# Antibody Fv design against a PTS EIIA type-4 domain-containing protein

The target was a PTS EIIA type-4 domain-containing protein from a Gemmatimonadaceae bacterium.

Target sequence: MSSSEAEEGIAGIVCGHGTFAEGLISAVDQITGKGSILLGISNREFAGDQLEARLREELKRTGATALFTDLPAGSATIAARRILRDTQGIVLVTGTNLGLLLDFVFHSHEGVADAARQAAERGRACITVSEAL

Starting Fv, with VH and VL each numbered sequentially: VH: QVQLVQSGAEVKKPGASVKVSCKASGYNFATSITNWVRQATGQGLEWMGGMLPVIGLTGYAQKFQGRVTMTTNTAISTAYMELSSLRSEDTAVYYCVREVYFRVKRGSSSALDPWGQGTLVTVSS VL: QSVLTQPPSASGTPGQRVTISCSGSSSNIGRYAVSWYQQLPGTAPKLLIYSNSNRPSGVPDRFSGSKSGTSASLAIGGLQSEDEADYYCAAGDGSKPLKTVFGGGTRLTVL

Predicted structure:
Amino acid sequence: MSSSEAEEGIAGIVCGHGTFAEGLISAVDQITGKGSILLGISNREFAGDQLEARLREELKRTGATALFTDLPAGSATIAARRILRDTQGIVLVTGTNLGLLLDFVFHSHEGVADAARQAAERGRACITVSEAL
Amino acid sequence: QVQLVQSGAEVKKPGASVKVSCKASGYNFATSITNWVRQATGQGLEWMGGMLPVIGLTGYAQKFQGRVTMTTNTAISTAYMELSSLRSEDTAVYYCVREVYFRVKRGSSSALDPWGQGTLVTVSS
Amino acid sequence: QSVLTQPPSASGTPGQRVTISCSGSSSNIGRYAVSWYQQLPGTAPKLLIYSNSNRPSGVPDRFSGSKSGTSASLAIGGLQSEDEADYYCAAGDGSKPLKTVFGGGTRLTVL
Repeated sequence: MSSSEAEEGIAGIVCGHGTFAEGLISAVDQITGKGSILLGISNREFAGDQLEARLREELKRTGATALFTDLPAGSATIAARRILRDTQGIVLVTGTNLGLLLDFVFHSHEGVADAARQAAERGRACITVSEAL
Repeated sequence: QVQLVQSGAEVKKPGASVKVSCKASGYNFATSITNWVRQATGQGLEWMGGMLPVIGLTGYAQKFQGRVTMTTNTAISTAYMELSSLRSEDTAVYYCVREVYFRVKRGSSSALDPWGQGTLVTVSS
Repeated sequence: QSVLTQPPSASGTPGQRVTISCSGSSSNIGRYAVSWYQQLPGTAPKLLIYSNSNRPSGVPDRFSGSKSGTSASLAIGGLQSEDEADYYCAAGDGSKPLKTVFGGGTRLTVL
């Protein structure tokens, strides 16, 4: 069962290299208390189609509707795109960052496609460069 | 020490706007949600909205959507609430308050602490 | 109209135990932890209970909170004259981003 006193289910699955998913979810939780609506999966221990199978299993188990991957290509994104070909109501966001997930966890109850687009816009806006004057 | 200090009382005419400020100290303002809650005389607490400064995220109560704007200046740890098209029923004390998260075994829970001292806004003709 | 339902008033005599109820729905109390606030006359609310039943530092142990299903309760044991105040429950609500909902408040009179 899910989060602290709040019984929100898993709304999204974060998947990427190393501790990418774990690290982002821990930061989301520290800032907002909503890390529990995200499930993290590392691609570290999966080969071939094993990652796709695991993602399909967790989507079915949790009812999550959003997939967040670290890069626009790579094993997690390939697996996610294969899932999109035959699974209705799922959206994929690639290039995931902390600002993106912070926005998503507050909009997860709005239509998943709109929530993902808004989260991606916010995530892009959080990437800035400042230089000495 | 953690505290929120608000701007002083305001008297406004119907149709005007008001902007209340709330200066935070003693905590990381940019990564904390600030809520605005109002209370008309003799009435209960009414949530107006909240904001997470670090990403510019806002959420407004439906009742105030279109009339309220919540902004921040993180360089000076200050939150602002602007309410437009004022009516006599907007006469109230307006509070800013930090949302605090407490770690629990299955994630976290939140509460509102500390509260600002409140800003009385009076709308009269 | 408040989203969470509280009795508008409560009373007791010094030394008695008083309870204040708070009723919500699956979108708020059923999902999110309950907090309670004490508001003394002419002052801002003060956090009294968080995470359903926890007391912040400085709050006497005669204040206790509980939650069951979509309802919560504040109990004040050993009632004292300084407990005369307005009491509010609150919880998050999943219907909008960042949303907090409050009870209508209970005015406690110490007789």

All structures and binding effects described here were predicted by a model, and none was measured experimentally.

## Step 1

With VH p.Tyr101His / VL p.Arg31Ile, predicted affinity rose, and the variant became the current lead. In CDR-H3, VH His101 kept the tyrosine's packing on target Thr32 and Gly33 and its hydrogen bond to the Thr32 backbone, while also bonding to the target Ile31 backbone. The smaller ring may have fitted this helix end better. In CDR-L1, VL Ile31 gave up the arginine's hydrogen bond to target His109.

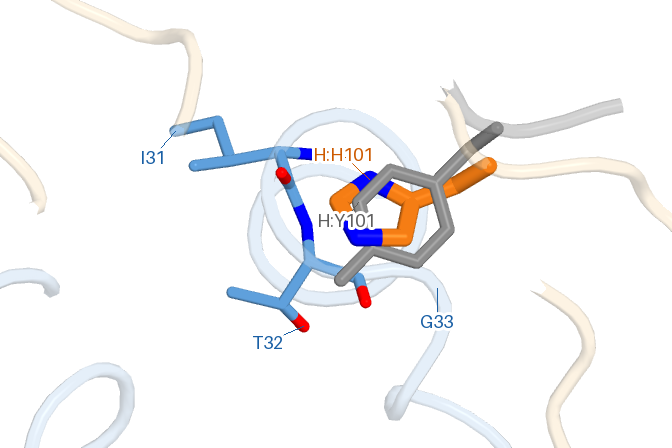
VH p.Tyr101His beside target Ile31, Thr32 and Gly33, with the old side chain gray, the new one orange and target residues blue. Each close-up shows one of several predicted models, with close polar atoms joined by dashes; some don't hold up in repeat predictions, and the text doesn't count them.

## Step 2

VH p.Thr31Glu / VH p.Gly107Leu left computed binding about level, so the current lead stayed. VH Glu31, like the threonine, only grazed target Ile31, while VH Leu107 packed against target Glu5. The Fv shifted, gaining contacts with target Met1 and Ser2 but losing the salt bridge from VH Arg106 to target Glu7. These changes may have cancelled out.

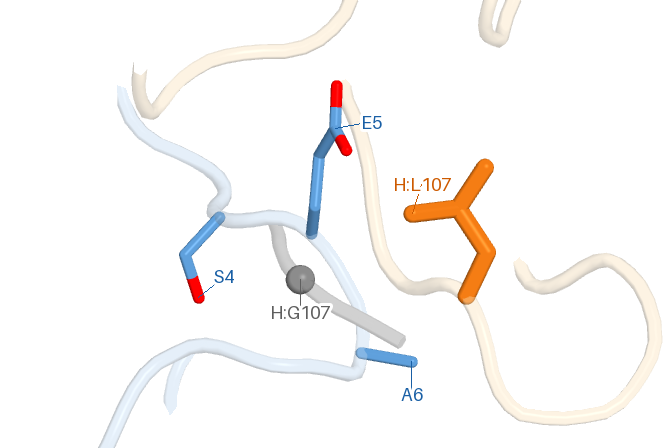
VH p.Gly107Leu near target Ser4, Glu5 and Ala6, with the old binder laid onto the new pose.

## Step 3

VH p.Gly107Asp / VL p.Pro97Thr ranked worse than the current lead. VH Asp107 found no stable partner, and the bridge from VH Arg106 to target Glu7 disappeared as the pose moved. An added carboxylate may have been unwelcome near the target's acidic N-terminal stretch. In CDR-L3, VL Thr97 exchanged the proline's packing on target His107 for a hydrogen bond to the target Phe106 backbone.

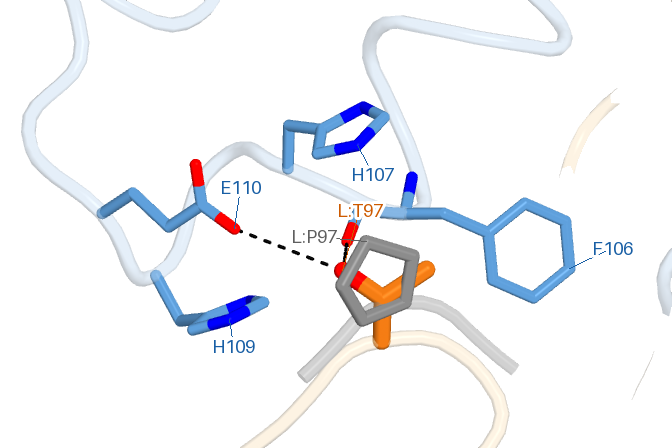
VL p.Pro97Thr with target Phe106, His107 and His109.

## Step 4

Computed binding went down sharply with VH p.Thr31Tyr / VH p.Ile55Glu, and the complex could not be modelled reliably. VH Thr31 had been peripheral, whereas VH Ile55 in CDR-H2 had nestled against target Leu102, Asp103, Arg122 and Cys126. Putting a negative charge into that partly nonpolar site, beside an aspartate, was the likelier cause, although the bulky tyrosine could have contributed.

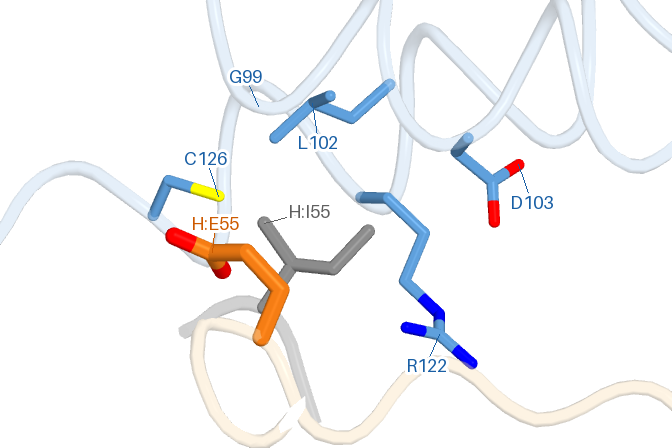
VH p.Ile55Glu with target Leu102, Asp103, Arg122 and Cys126.

## Step 5

VH p.Asn28Thr / VL p.Gly94Lys was superior by the score and became the current lead. Neither residue at VH 28 engaged the target steadily, and VL Lys94 only brushed target His109, as the glycine had. VL Pro97 even lost its packing on target His107. The contacts did not explain the gain.

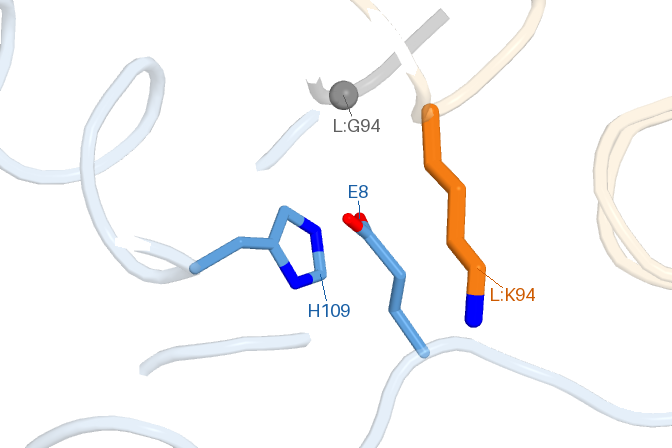
VL p.Gly94Lys near target Glu8 and His109.

## Step 6

Predicted affinity fell with VL p.Gly30Thr / VL p.Asn52Asp, and the pair was dropped. VL Gly30 had formed a main-chain hydrogen bond with target Ala6, which the threonine did not keep. VL Ile31 also lost its packing on target Ala6 and Glu7, and VL Tyr32 its bond to target Lys34, suggesting that the branched residue had unsettled CDR-L1. VL Asp52 made only glancing contacts but brought negative charge near the acidic loop.

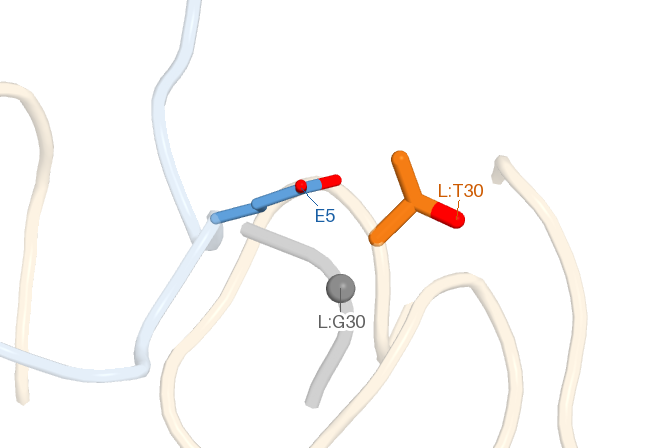
VL p.Gly30Thr near target Glu5.

## Step 7

VH p.Leu52His / VH p.Leu57Ser ranked far worse than the current lead and gave no trustworthy pose. These CDR-H2 leucines had covered two hydrophobic helical residues, with VH Leu52 on target Ile31 and VH Leu57 on target Phe106. A polar ring and a short hydroxyl side chain probably could not replace that nonpolar surface.

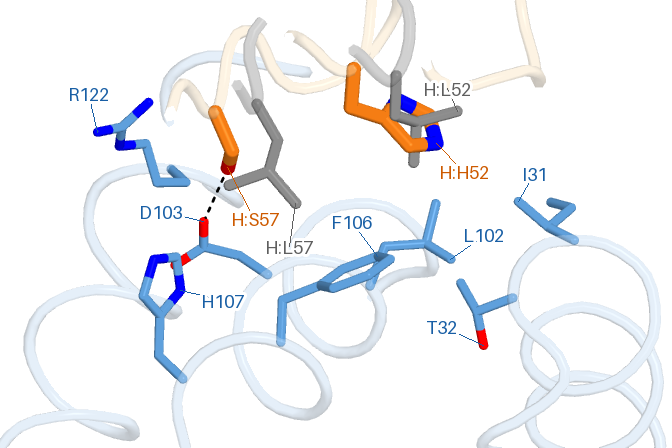
VH p.Leu52His / VH p.Leu57Ser with target Ile31, Leu102, Phe106 and His107.

## Step 8

VL p.Gly30Leu / VL p.Ile31Tyr was predicted to be harmless but no improvement, and was not retained. VL Leu30 replaced the main-chain bond to target Ala6 with packing. VL Tyr31 kept the isoleucine's contacts with target Ala6 and Glu7 and extended to Glu8. Glycine was therefore not essential at VL 30, perhaps because larger side chains could compensate by lying along the target loop.

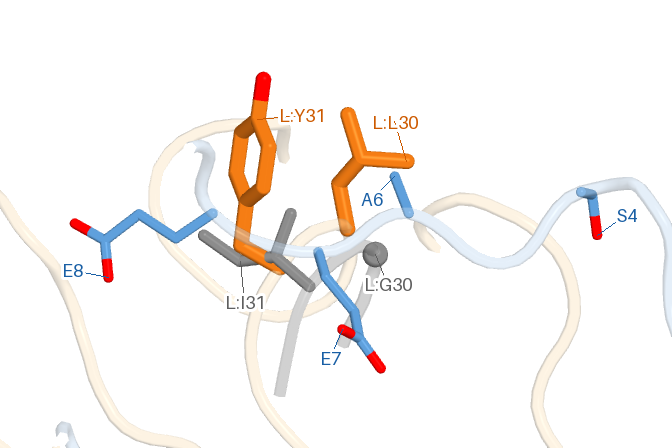
VL p.Gly30Leu / VL p.Ile31Tyr along target Ala6, Glu7 and Glu8.

## Step 9

VH p.Ile33Leu / VH p.Ser108Lys was inferior by the score and was set aside. VH Leu33 packed more closely on target Phe106, and VH Lys108 kept the serine's contact with target Gly33 while adding a salt bridge to Asp29. However, VH Thr31 and His101 both lost interactions with target Ile31, and VL Ile31 left target Ala6. The new contacts seemed to come at the expense of the surrounding fit.

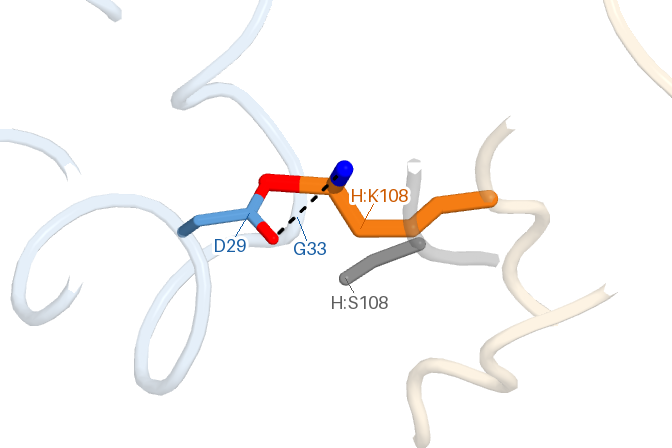
VH p.Ser108Lys with target Asp29 and Gly33.

## Step 10

VH p.Val54Met / VL p.Ile31Thr was predicted to be very harmful, leaving the docking uncertain and the current lead in place. VH Val54 had sat at the edge of target Leu102, where a longer methionine might have crowded CDR-H2. VL Ile31 had rested on target Ala6 and Glu7, and threonine offered less nonpolar surface for that role. Either substitution could have been responsible.

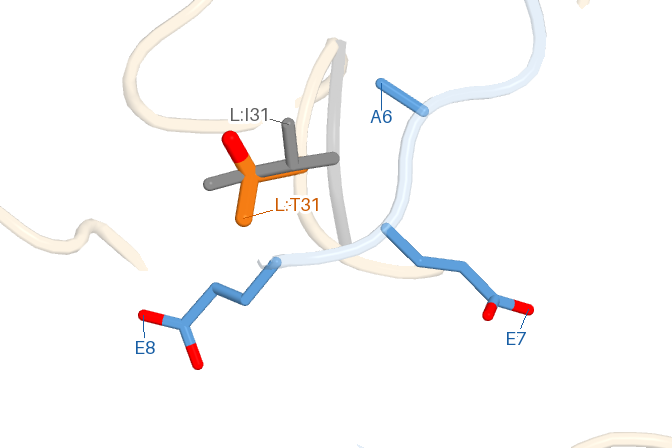
VL p.Ile31Thr with target Ala6, Glu7 and Glu8.

## Step 11

Computed binding went up with VH p.Gly107Arg / VL p.Gly92Glu, which became the current lead. Neither glycine had held a steady contact. VH Arg107 now lay against target Glu7 and formed a salt bridge with it, while VL Glu92 paired with target Lys34. VL Pro97 also regained target His107. Matching charges from previously unused CDR3 positions plausibly explained the gain, though the two contributions were not separated.

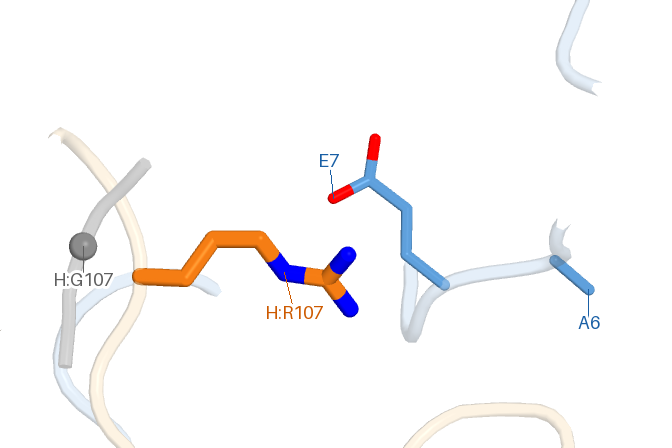
VH p.Gly107Arg beside target Ala6 and Glu7.

## Step 12

With VH p.Leu57Gln / VL p.Pro97Leu, predicted affinity fell steeply, and the current lead stood. VH Gln57 still touched target Phe106 and added a hydrogen bond to His107, while VL Leu97 left target His107 for Lys34 and Phe106. The Fv shifted, drawing VH Leu52 and Ile55 onto target Phe106 too. VH Gly56 lost its backbone bond to target Arg122, VH Arg107 its packing on target Glu7, and VH Ser108 its bond to target Asp29. Crowding around the phenylalanine may have displaced these other contacts.

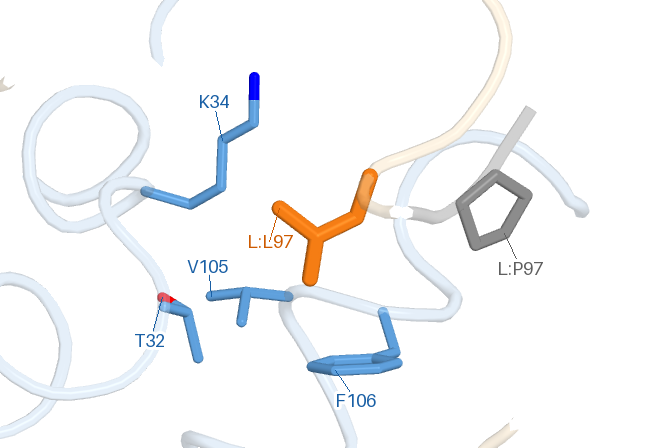
VL p.Pro97Leu with target Thr32, Lys34, Val105 and Phe106, with the old binder laid onto the new pose.

## Step 13

VH p.Leu57Met / VH p.Arg103His ranked about equal to the current lead and was not carried forward. VH Met57 preserved hydrophobic packing on target Phe106 and reached His107 as well. The shorter VH His103 lost the arginine's salt bridge to target Asp29. Either that bridge mattered little or the methionine made up for it.

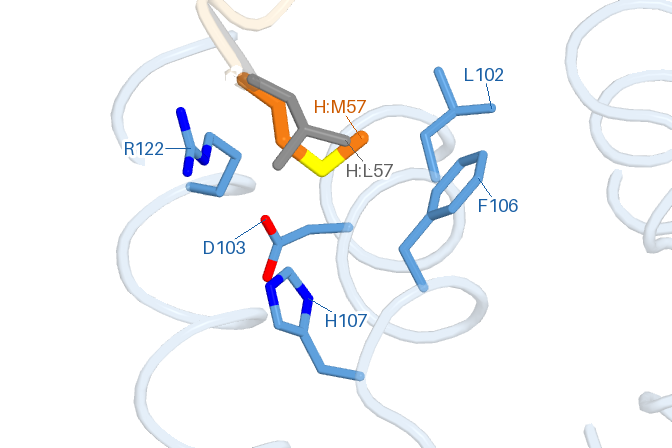
VH p.Leu57Met with target Leu102, Phe106 and His107.

## Step 14

Computed binding went down with VH p.Thr28Asn / VL p.Glu92Leu, so both were rejected. VL Leu92 could not replace the glutamate's salt bridge to target Lys34 and made no lasting contact, which supported a role for the charge. VH 28 remained out of contact, but this reversal of part of step 5 could also have mattered.

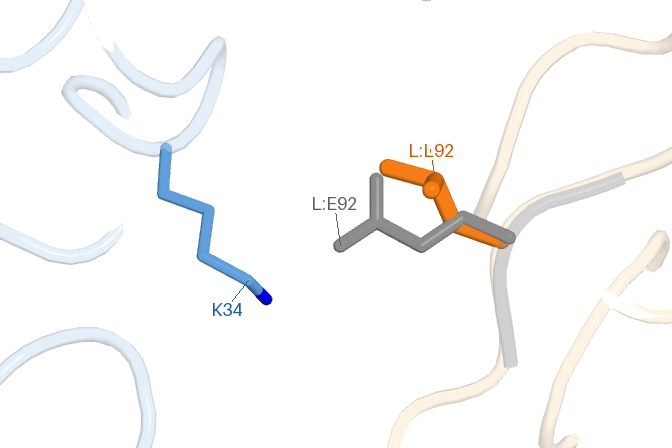
VL p.Glu92Leu near target Lys34.

## Step 15

VL p.Ile31Val / VL p.Pro97Asn ranked worse, leaving the current lead unchanged. The shorter VL Val31 lost its hold on target Glu7, and VH Arg107 stopped packing there too. VL Asn97 touched target Phe106 and hydrogen-bonded to His107, where the proline had packed. As in steps 3 and 12, new contacts at VL 97 accompanied a poorer result, suggesting that proline's rigidity helped shape CDR-L3.

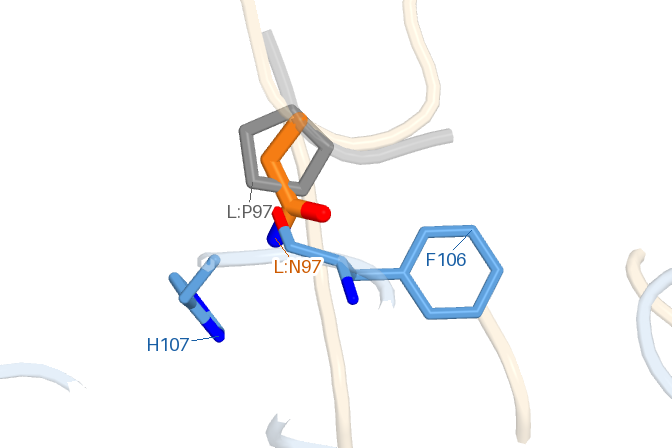
VL p.Pro97Asn with target Phe106 and His107.

## Step 16

VH p.Ser108Thr / VL p.Pro56Met was predicted to be helpful and became the current lead. VH Thr108 retained the serine's hydrogen bond to target Asp29 and contact with Gly33, and added packing on Asp29. VH His101 gained a bond to the target Gln30 backbone, although VH Gly56 lost its bond to target Arg122. VL 56 had no steady contact before or after, so the threonine's extra methyl group was the more apparent explanation.

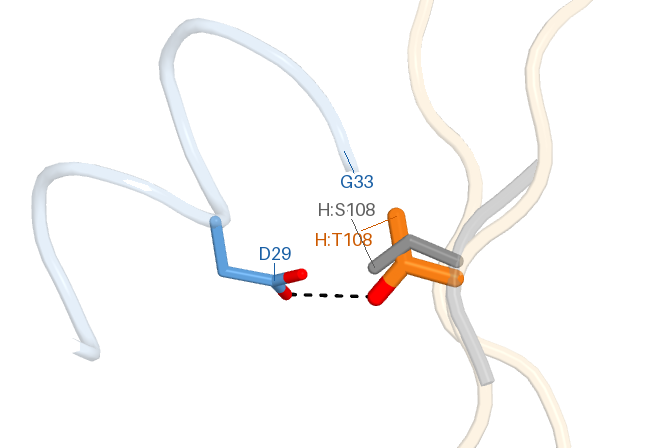
VH p.Ser108Thr with target Asp29 and Gly33.

## Step 17

VH p.Leu52Tyr / VH p.His101Tyr was greatly inferior by the score, produced no dependable pose and was discarded. VH His101 had been bonded to the backbone of target Gln30, Ile31 and Thr32, and VH Leu52 had packed on target Ile31. Because the starting Fv had docked with tyrosine at VH 101, excess bulk at VH 52 was the stronger suspect, though the reversion may have added to the loss.

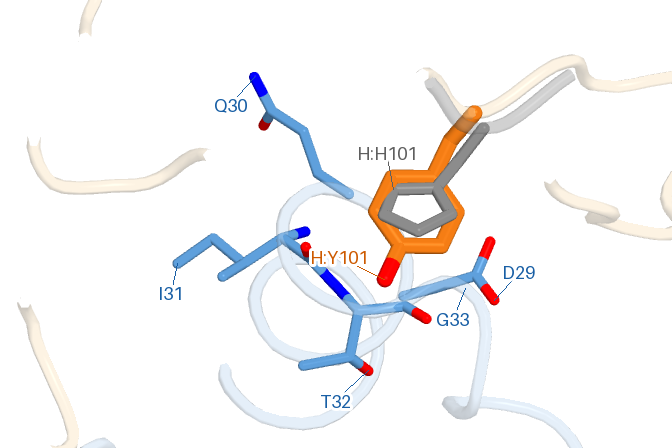
VH p.His101Tyr with target Gln30, Ile31, Thr32 and Gly33, with the variant laid onto the earlier design's pose.

## Final design

The design from step 16 was the best overall, with a confidently modelled interface and far better predicted binding than the start. It carried VH p.Asn28Thr / p.Tyr101His / p.Gly107Arg / p.Ser108Thr and VL p.Arg31Ile / p.Pro56Met / p.Gly92Glu / p.Gly94Lys.

Final sequence: VH: QVQLVQSGAEVKKPGASVKVSCKASGYTFATSITNWVRQATGQGLEWMGGMLPVIGLTGYAQKFQGRVTMTTNTAISTAYMELSSLRSEDTAVYYCVREVHFRVKRRTSSALDPWGQGTLVTVSS VL: QSVLTQPPSASGTPGQRVTISCSGSSSNIGIYAVSWYQQLPGTAPKLLIYSNSNRMSGVPDRFSGSKSGTSASLAIGGLQSEDEADYYCAAEDKSKPLKTVFGGGTRLTVL

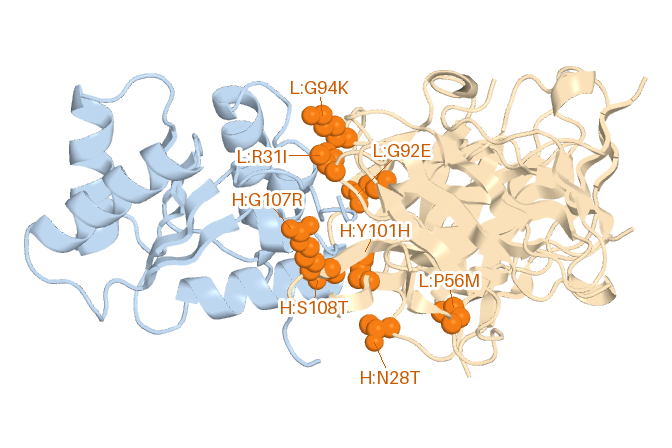
The whole final complex, with the target pale blue, the binder pale orange and side chains that differ from the start as orange spheres.

## What the target wants from a binder

Substitutions were always tested in pairs, so individual preferences remained inferences. The predictions favored aliphatic side chains over the target's hydrophobic helical surface: VH Leu52 on target Ile31, VH Ile55 against target Leu102, Asp103 and Arg122, and VH Leu57 and VL Leu98 on target Phe106. Methionine was tolerated at VH 57.

At the target helix end spanning Asp29 to Gly33, they favored compact hydrogen-bonding residues, namely VH His101 for the backbone and VH Thr108 for the aspartate. They also favored complementary charges, with VH Arg107 facing target Glu7 and VL Glu92 facing target Lys34, while the VH Arg103 bridge to target Asp29 appeared more negotiable. The target's Ala6 to Glu8 loop suited a sizeable, largely nonpolar residue at VL 31, alongside VL Tyr32 hydrogen-bonded to target Glu8 and Lys34.

The predictions argued against polar or charged replacements at VH 52, 55 and 57, aromatic bulk at VH 52, shortening VL Ile31, replacing VL Pro97 and adding acidic residues near the target's N-terminal loop. They favored new contacts that left the existing pose and its neighboring interactions largely intact.